# Fitting a nanobody to a DUF3887 protein

How can one binder suit a surface that mixes opposite charges, exposed nonpolar side chains and backbone groups able to form hydrogen bonds? That is the problem posed by this site, built from helices and a strand, on a DUF3887 domain-containing protein from Myroides. All structures and outcomes here are computed predictions, not measurements.

Target sequence: MRKIFTILLMALAFVACKDTKQSKSLGDQRAGESVIGYYYSFVMSQQFDSIANYVDDDSFTDQQVADLLKVIKERKDSLGTVQSFKMTDWKLTEQNKKEKTKDFYFDYEVTYANKTTKERVFLERDGKELKISKIEFDVQ

Starting nanobody: EVKLVESGGGLVQPGGSLRLSCAASGSIDYILFVGWYRQTPGKQRDLVADIFEDGMIAYGDSVKGRFTISRDNTKNTVYLQMNSLKPEDTAVYYCYGFFAGASMYWGQGTQVTVSS

The two are predicted to dock like this:
Amino acid sequence: MRKIFTILLMALAFVACKDTKQSKSLGDQRAGESVIGYYYSFVMSQQFDSIANYVDDDSFTDQQVADLLKVIKERKDSLGTVQSFKMTDWKLTEQNKKEKTKDFYFDYEVTYANKTTKERVFLERDGKELKISKIEFDVQ
Amino acid sequence: EVKLVESGGGLVQPGGSLRLSCAASGSIDYILFVGWYRQTPGKQRDLVADIFEDGMIAYGDSVKGRFTISRDNTKNTVYLQMNSLKPEDTAVYYCYGFFAGASMYWGQGTQVTVSS
Repeated sequence: MRKIFTILLMALAFVACKDTKQSKSLGDQRAGESVIGYYYSFVMSQQFDSIANYVDDDSFTDQQVADLLKVIKERKDSLGTVQSFKMTDWKLTEQNKKEKTKDFYFDYEVTYANKTTKERVFLERDGKELKISKIEFDVQ
Repeated sequence: EVKLVESGGGLVQPGGSLRLSCAASGSIDYILFVGWYRQTPGKQRDLVADIFEDGMIAYGDSVKGRFTISRDNTKNTVYLQMNSLKPEDTAVYYCYGFFAGASMYWGQGTQVTVSS
């Protein structure tokens, strides 16, 4: 039995509203660098409990925050302390003008005592503030 | 291109005081945070104090209550008032800063020696 008779039901083609041009703005860059700067400052100074203030409550449960802090501490044990960090790129990954939300990632070159590596920090709008929603370590 | 220059280090007796200064110059666009780290031979750098753009301050545990960080935005200068100094405060003290759109910058360091 061929489904030829259901072809016209697929005439409900949905136009994805993806025509909005992705643009970088200095304001978005400054806001993201500020949040991530606080994050790396607390990593460098080993003030791990302060990091929770900069993560998104909707993206992280309390257990997921604890798991993130454990990874950061283990990286200190194996790689040494963070010595410096430098933003190398960033992108707006999603924007919804109706809901006034934006998602970003920022790429950082991070120099540990024993290794230099790339980390990618994801940000989401939480109300009027940007918060960290994910961190990827050792990014290719 | 930002340059950080520390001053105020030296030799002091236990219980004494010193005030460190760090002057920032060059193309200063937007300051996210500035502060002080210290390093003793054979150890990693430890936080002494940070002051953030919104006025938040963080201290290392071993210096809380004894050290005070402050800044003068009209001079682009950050200060570290060090009171009740102990021999374990002996270190090279580094000023550092993070500036939006730029990289971290470190000063060259100033030696503080606390010895009787």

Numbering runs sequentially along each chain, without an antibody scheme. Each design alters the running best, initially the starting nanobody, and is compared with it.

## Ala100→Asp

How does Ala100→Asp in CDR3 compare with the running best?

Prediction: It probably underperforms. Alanine grazes the target's Arg30 and Glu33; with aspartate, no reliable binding arrangement emerges. A carboxylate could attract the arginine, but repulsion from the glutamate may outweigh that. Alanine stays.

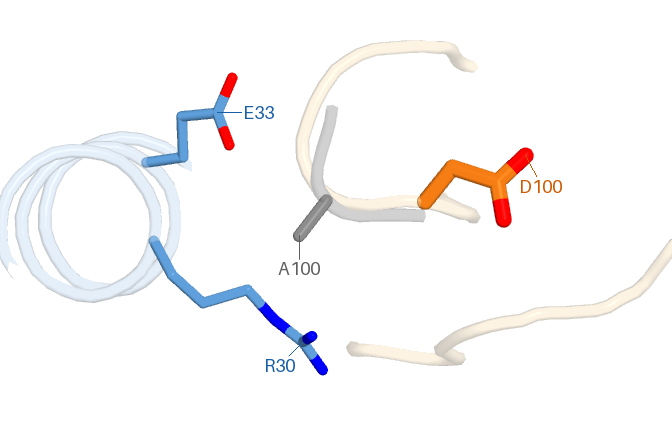
Ala100→Asp beside target Arg30 and Glu33, with the old side chain gray, the new one orange and target residues blue. These views use one predicted model apiece and draw its polar contacts as dashes; the text goes by what most predictions agree on, which may be fewer bonds.

## Ser103→Tyr

In which direction does Ser103→Tyr in CDR3 push binding?

Prediction: Downward. Serine lightly brushes the target's Lys86, while the tyrosine design cannot be placed with confidence. The ring may be too bulky, though no contacts are available to show this. Serine stays.

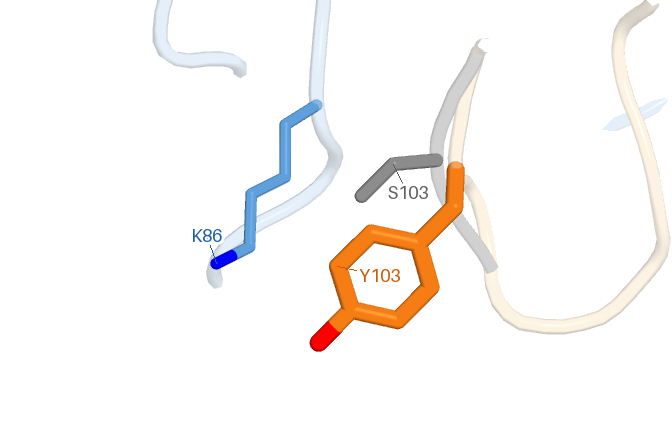
Ser103→Tyr near target Lys86.

## Met56→Tyr

Which way does Met56→Tyr in CDR2 shift affinity?

Prediction: Neither way; affinity is likely about the same. Both side chains rest against the target's Phe42, although the binder shifts position. Either seems able to cover that nonpolar ring. Methionine stays.

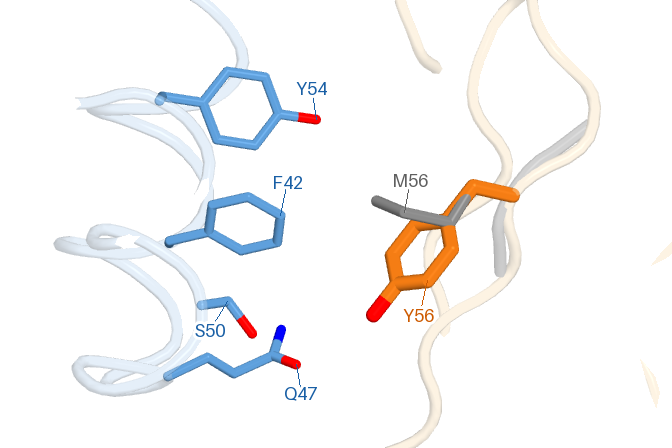
Met56→Tyr with target Phe42, Gln47, Ser50 and Tyr54.

## Met104→Ser

Does Met104→Ser in CDR3 leave binding unchanged?

Prediction: No, binding goes up greatly. Methionine presses against the target's Met44, Ser84 and Phe85, whereas serine only skims Gln83, Ser84 and Phe85. The binder resettles: its Tyr96 now meets target Met44, and its Gln44 hydrogen bonds to target Gln46. Despite its contacts, methionine may have obstructed a better fit. This becomes the running best.

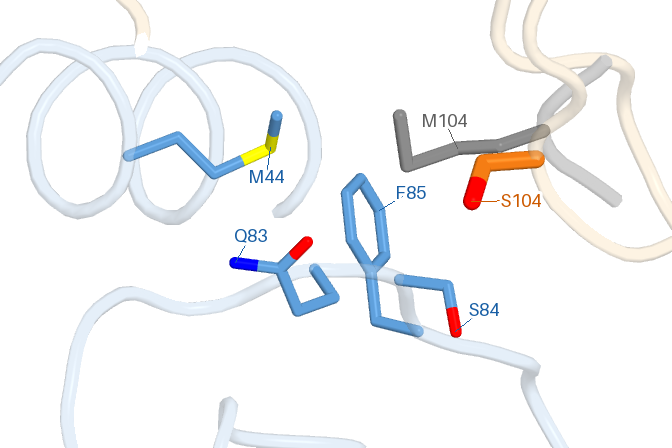
Met104→Ser with target Met44, Gln83, Ser84 and Phe85.

## Phe33→Leu

Could Phe33→Leu in CDR1 cost the binder some grip?

Prediction: Yes, the grip loosens. Phenylalanine covers the target's Gly37, Ser41 and Phe85, but leucine just reaches Ser41. Hydrogen bonds from binder Asp50 to target Ser41 and binder Gln44 to target Gln46 also disappear. Glycine leaves room on a helix surface, which a broad ring probably fills better. Phenylalanine stays.

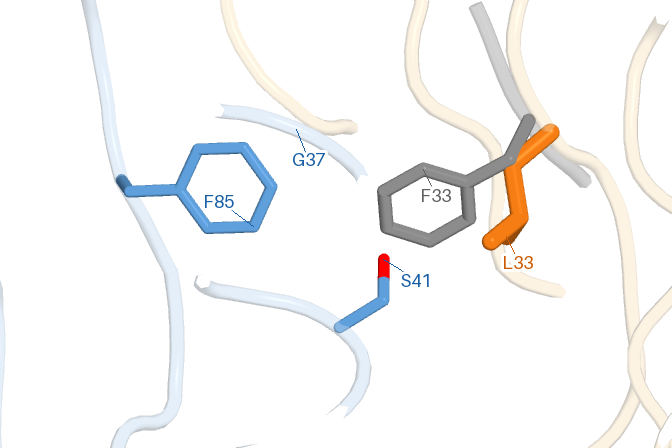
Phe33→Leu with target Gly37, Ser41 and Phe85.

## Met56→Gly, Phe98→Val and Ser103→Asp

Is binding better after Met56→Gly in CDR2 with Phe98→Val and Ser103→Asp in CDR3?

Prediction: No, it is worse. Glycine gives up methionine's packing on the target's Tyr38 and Phe42, merely grazing Tyr38. Valine keeps target Phe85 but loses Tyr108. Aspartate adds a salt bridge to target Lys86, which serine already touched. Lost packing may outweigh that charge pair, but the effects cannot be separated. None is kept.

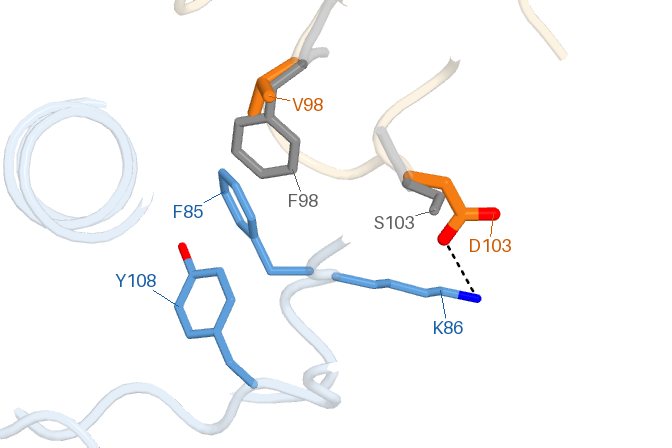
Phe98→Val and Ser103→Asp with target Phe85, Lys86 and Tyr108.

## Tyr96→Asp, Gly101→Tyr and Ala102→Gly

How do Tyr96→Asp, Gly101→Tyr and Ala102→Gly, all in CDR3, compare with the running best?

Prediction: They probably underperform it badly. Beforehand, Tyr96 leans on the target's Met44, the Gly101 backbone hydrogen bonds to Glu33, and Ala102 brushes Lys86 and Met87. Afterward, no dependable complex emerges. A charge beside methionine or a ring crowding the loop could be responsible, but neither is isolated. All are dropped.

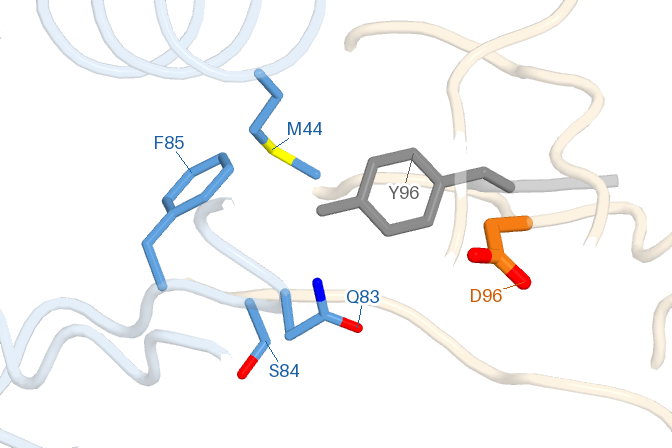
Tyr96→Asp with target Met44, Gln83, Ser84 and Phe85.

## Ala100→Lys

In which direction does Ala100→Lys in CDR3 push binding?

Prediction: Sharply downward. Alanine's light touch on the target's Arg30 and Glu33 gives way to an uncertain placement of the binder. Both charge signs have now fared poorly here, perhaps because each meets a like charge and is costly to strip of water. Alanine stays.

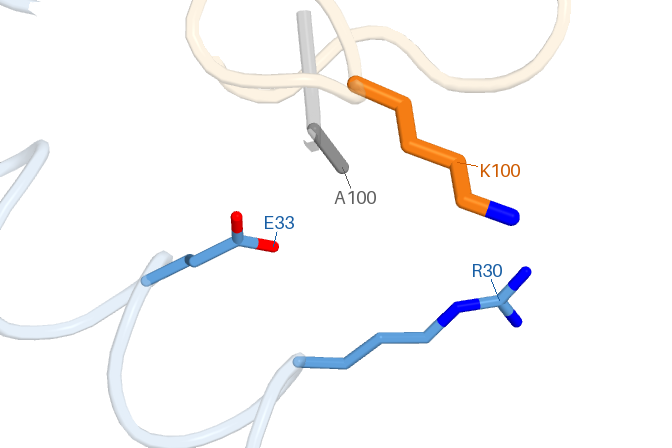
Ala100→Lys beside target Arg30 and Glu33.

## Asp54→Val

Which way does Asp54→Val in CDR2 shift affinity?

Prediction: Downward; affinity likely drops steeply. Aspartate hydrogen bonds to the target's Tyr38, and with valine the binder finds no convincing position. Valine cannot accept that bond, and its branching may also strain the loop. Aspartate stays.

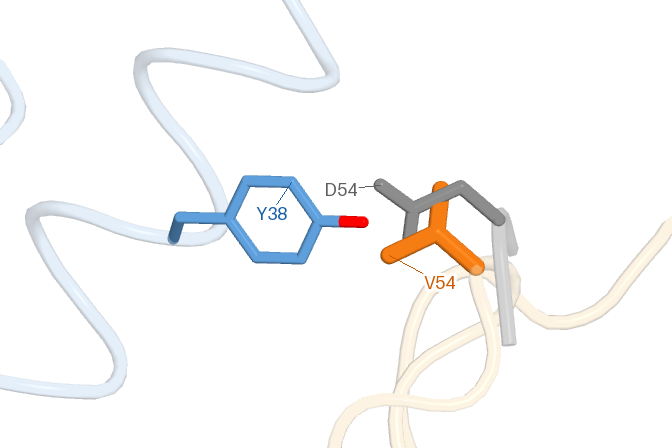
Asp54→Val beside target Tyr38.

## Phe98→His

Does Phe98→His in CDR3 leave binding unchanged?

Prediction: No, binding goes up. Phenylalanine contacts the target's Phe85 and Tyr108; histidine keeps only Phe85, while binder Ser104 settles against target Ser84. A smaller, more polar ring may let the loop seat better, though the contacts do not fully explain the gain. This becomes the running best.

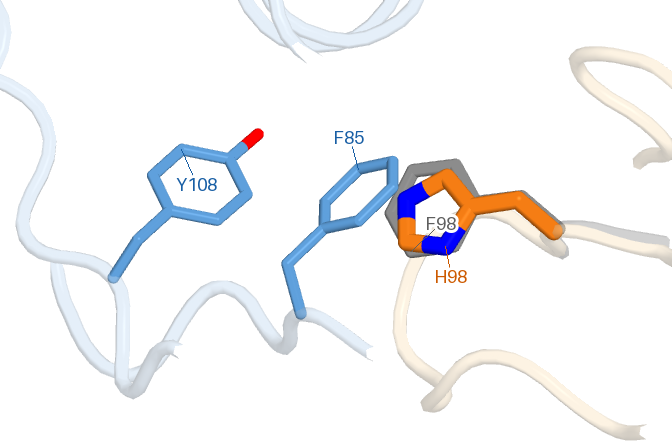
Phe98→His with target Phe85 and Tyr108.

## Leu32→Ser

Could Leu32→Ser in CDR1 cost the binder some grip?

Prediction: Yes, the grip loosens. Leucine lies across the target's Glu33 and Ser34, while serine only grazes Gly37. Binder Ala100 gains contact with Glu33, but binder Glu53 loses its hydrogen bond to Ser34. Even this polar stretch of helix seems to benefit from nonpolar cover. Leucine stays.

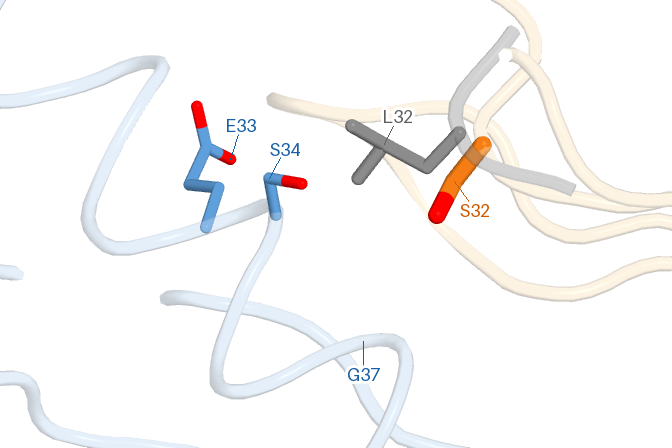
Leu32→Ser with target Glu33, Ser34 and Gly37.

## Tyr96→Ala

Is binding better after Tyr96→Ala in CDR3?

Prediction: No, it is far worse. Tyrosine rests on the target's Met44, whereas alanine makes no lasting contact. Binder Phe33, Tyr37 and Glu53 lose their contacts with target Ser41, Ser45 and Ser34, respectively, although binder Gln44 gains hydrogen bonds to target Thr81. The ring probably steadies the wider interface. Tyrosine stays.

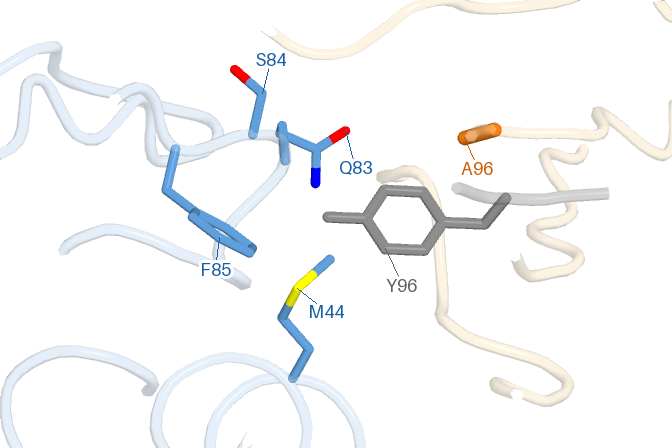
Tyr96→Ala with target Met44, Gln83, Ser84 and Phe85.

## Asp29→Thr

How does Asp29→Thr in CDR1 compare with the running best?

Prediction: It probably matches it. Aspartate forms a salt bridge with the target's Arg30, and threonine has no stable partner. The bridge apparently contributes little, as is common when water competes for both charges. Aspartate stays.

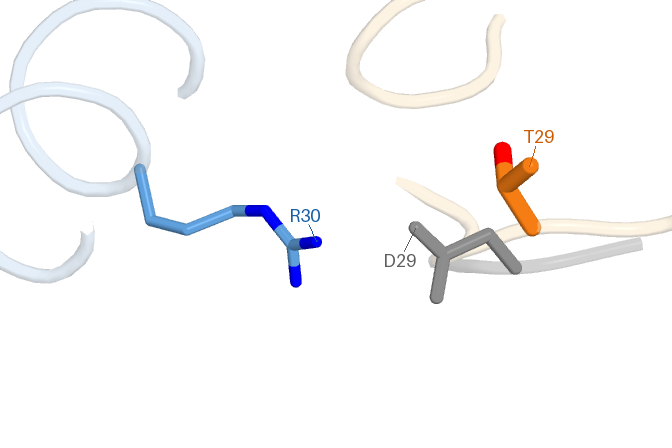
Asp29→Thr near target Arg30.

## Asp29→Gly, Gly101→Asp and Ser104→Gly

In which direction does Asp29→Gly in CDR1, with Gly101→Asp and Ser104→Gly in CDR3, push binding?

Prediction: Downward. Gly29 loses the salt bridge to the target's Arg30. Asp101 bonds to target Gln29 and Arg30 and keeps the backbone bond to Glu33, but brings like charges together there. Gly104 only brushes target Phe85, whereas serine now touches Ser84 and hydrogen bonds to the Phe85 backbone. Repulsion, that lost bond or added flexibility could each contribute. None is kept.

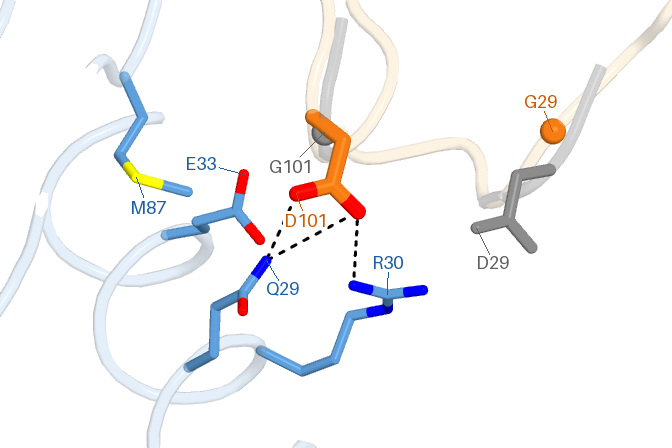
Gly101→Asp and Asp29→Gly with target Gln29, Arg30, Glu33 and Met87.

## Tyr96→Phe, Ala100→Phe and Ala102→Gly

Which way do Tyr96→Phe, Ala100→Phe and Ala102→Gly, all in CDR3, shift affinity?

Prediction: Upward; affinity likely rises. Phe96 keeps tyrosine's contact with the target's Met44 and adds Phe85. Where Ala100 rested on target Arg30, phenylalanine spreads across Leu26, Gln29, Arg30 and Glu33. Ala102 only skimmed target Phe85 and Lys86, but the glycine backbone hydrogen bonds to Glu33 and to the Met87 backbone.

Binder Asp29 loses its salt bridge, and binder Ser103 and Ser104 lose some packing. Broader uncharged cover and a closer loop plausibly compensate, though no single replacement can take the credit. All are carried forward.

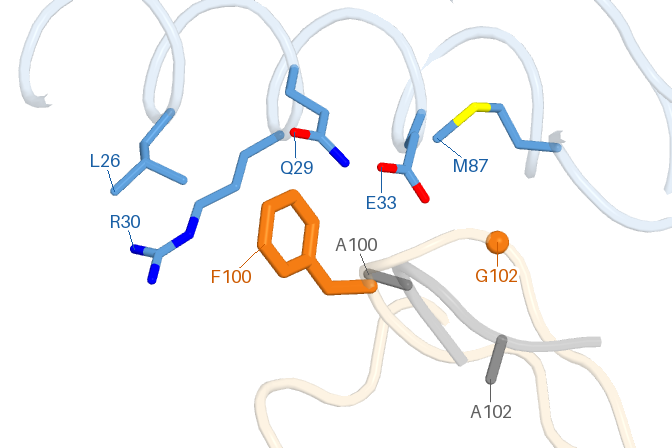
Ala100→Phe and Ala102→Gly with target Leu26, Gln29, Arg30, Glu33 and Met87.

## What this target wants

The best design overall combines Tyr96→Phe, Phe98→His, Ala100→Phe, Ala102→Gly and Met104→Ser. It is predicted to bind far better than the starting nanobody, through a confidently modelled interface.

Final nanobody: EVKLVESGGGLVQPGGSLRLSCAASGSIDYILFVGWYRQTPGKQRDLVADIFEDGMIAYGDSVKGRFTISRDNTKNTVYLQMNSLKPEDTAVYYCFGHFFGGSSYWGQGTQVTVSS

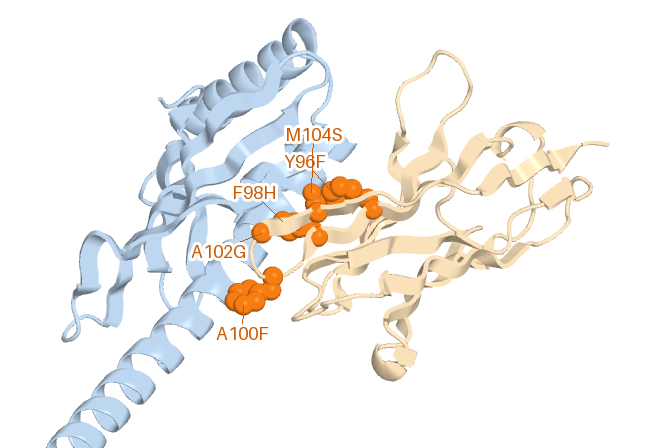
The final complex, with the target pale blue, the binder pale orange and side chains that differ from the start as orange spheres.

The predictions favor rings around the target's Gly37, Met44 and Phe85: phenylalanine at binder position 33, tyrosine or phenylalanine at 96, and histidine at 98. On the helical face, they favor binder Leu32 over target Glu33 and Ser34, Asp54 bonding to Tyr38, and methionine or tyrosine at 56 against Phe42. Binder Tyr37, Leu47, Asp50, Phe52, Glu53 and Trp106 also carry the interface, but their alternatives are untested.

Along the target's strand, the predictions favor small binder residues, especially Ser104 bonding to the backbone. Binder Phe100, Gly101 and Gly102 work as a set near target Glu33, though their separate contributions are unknown.

The predictions disfavor either charge at binder position 100, bulky tyrosine at 103 or methionine at 104, valine at 54, and smaller side chains at 32, 33 or 96. A salt bridge is no guarantee of predicted affinity here, where fit appears to matter more.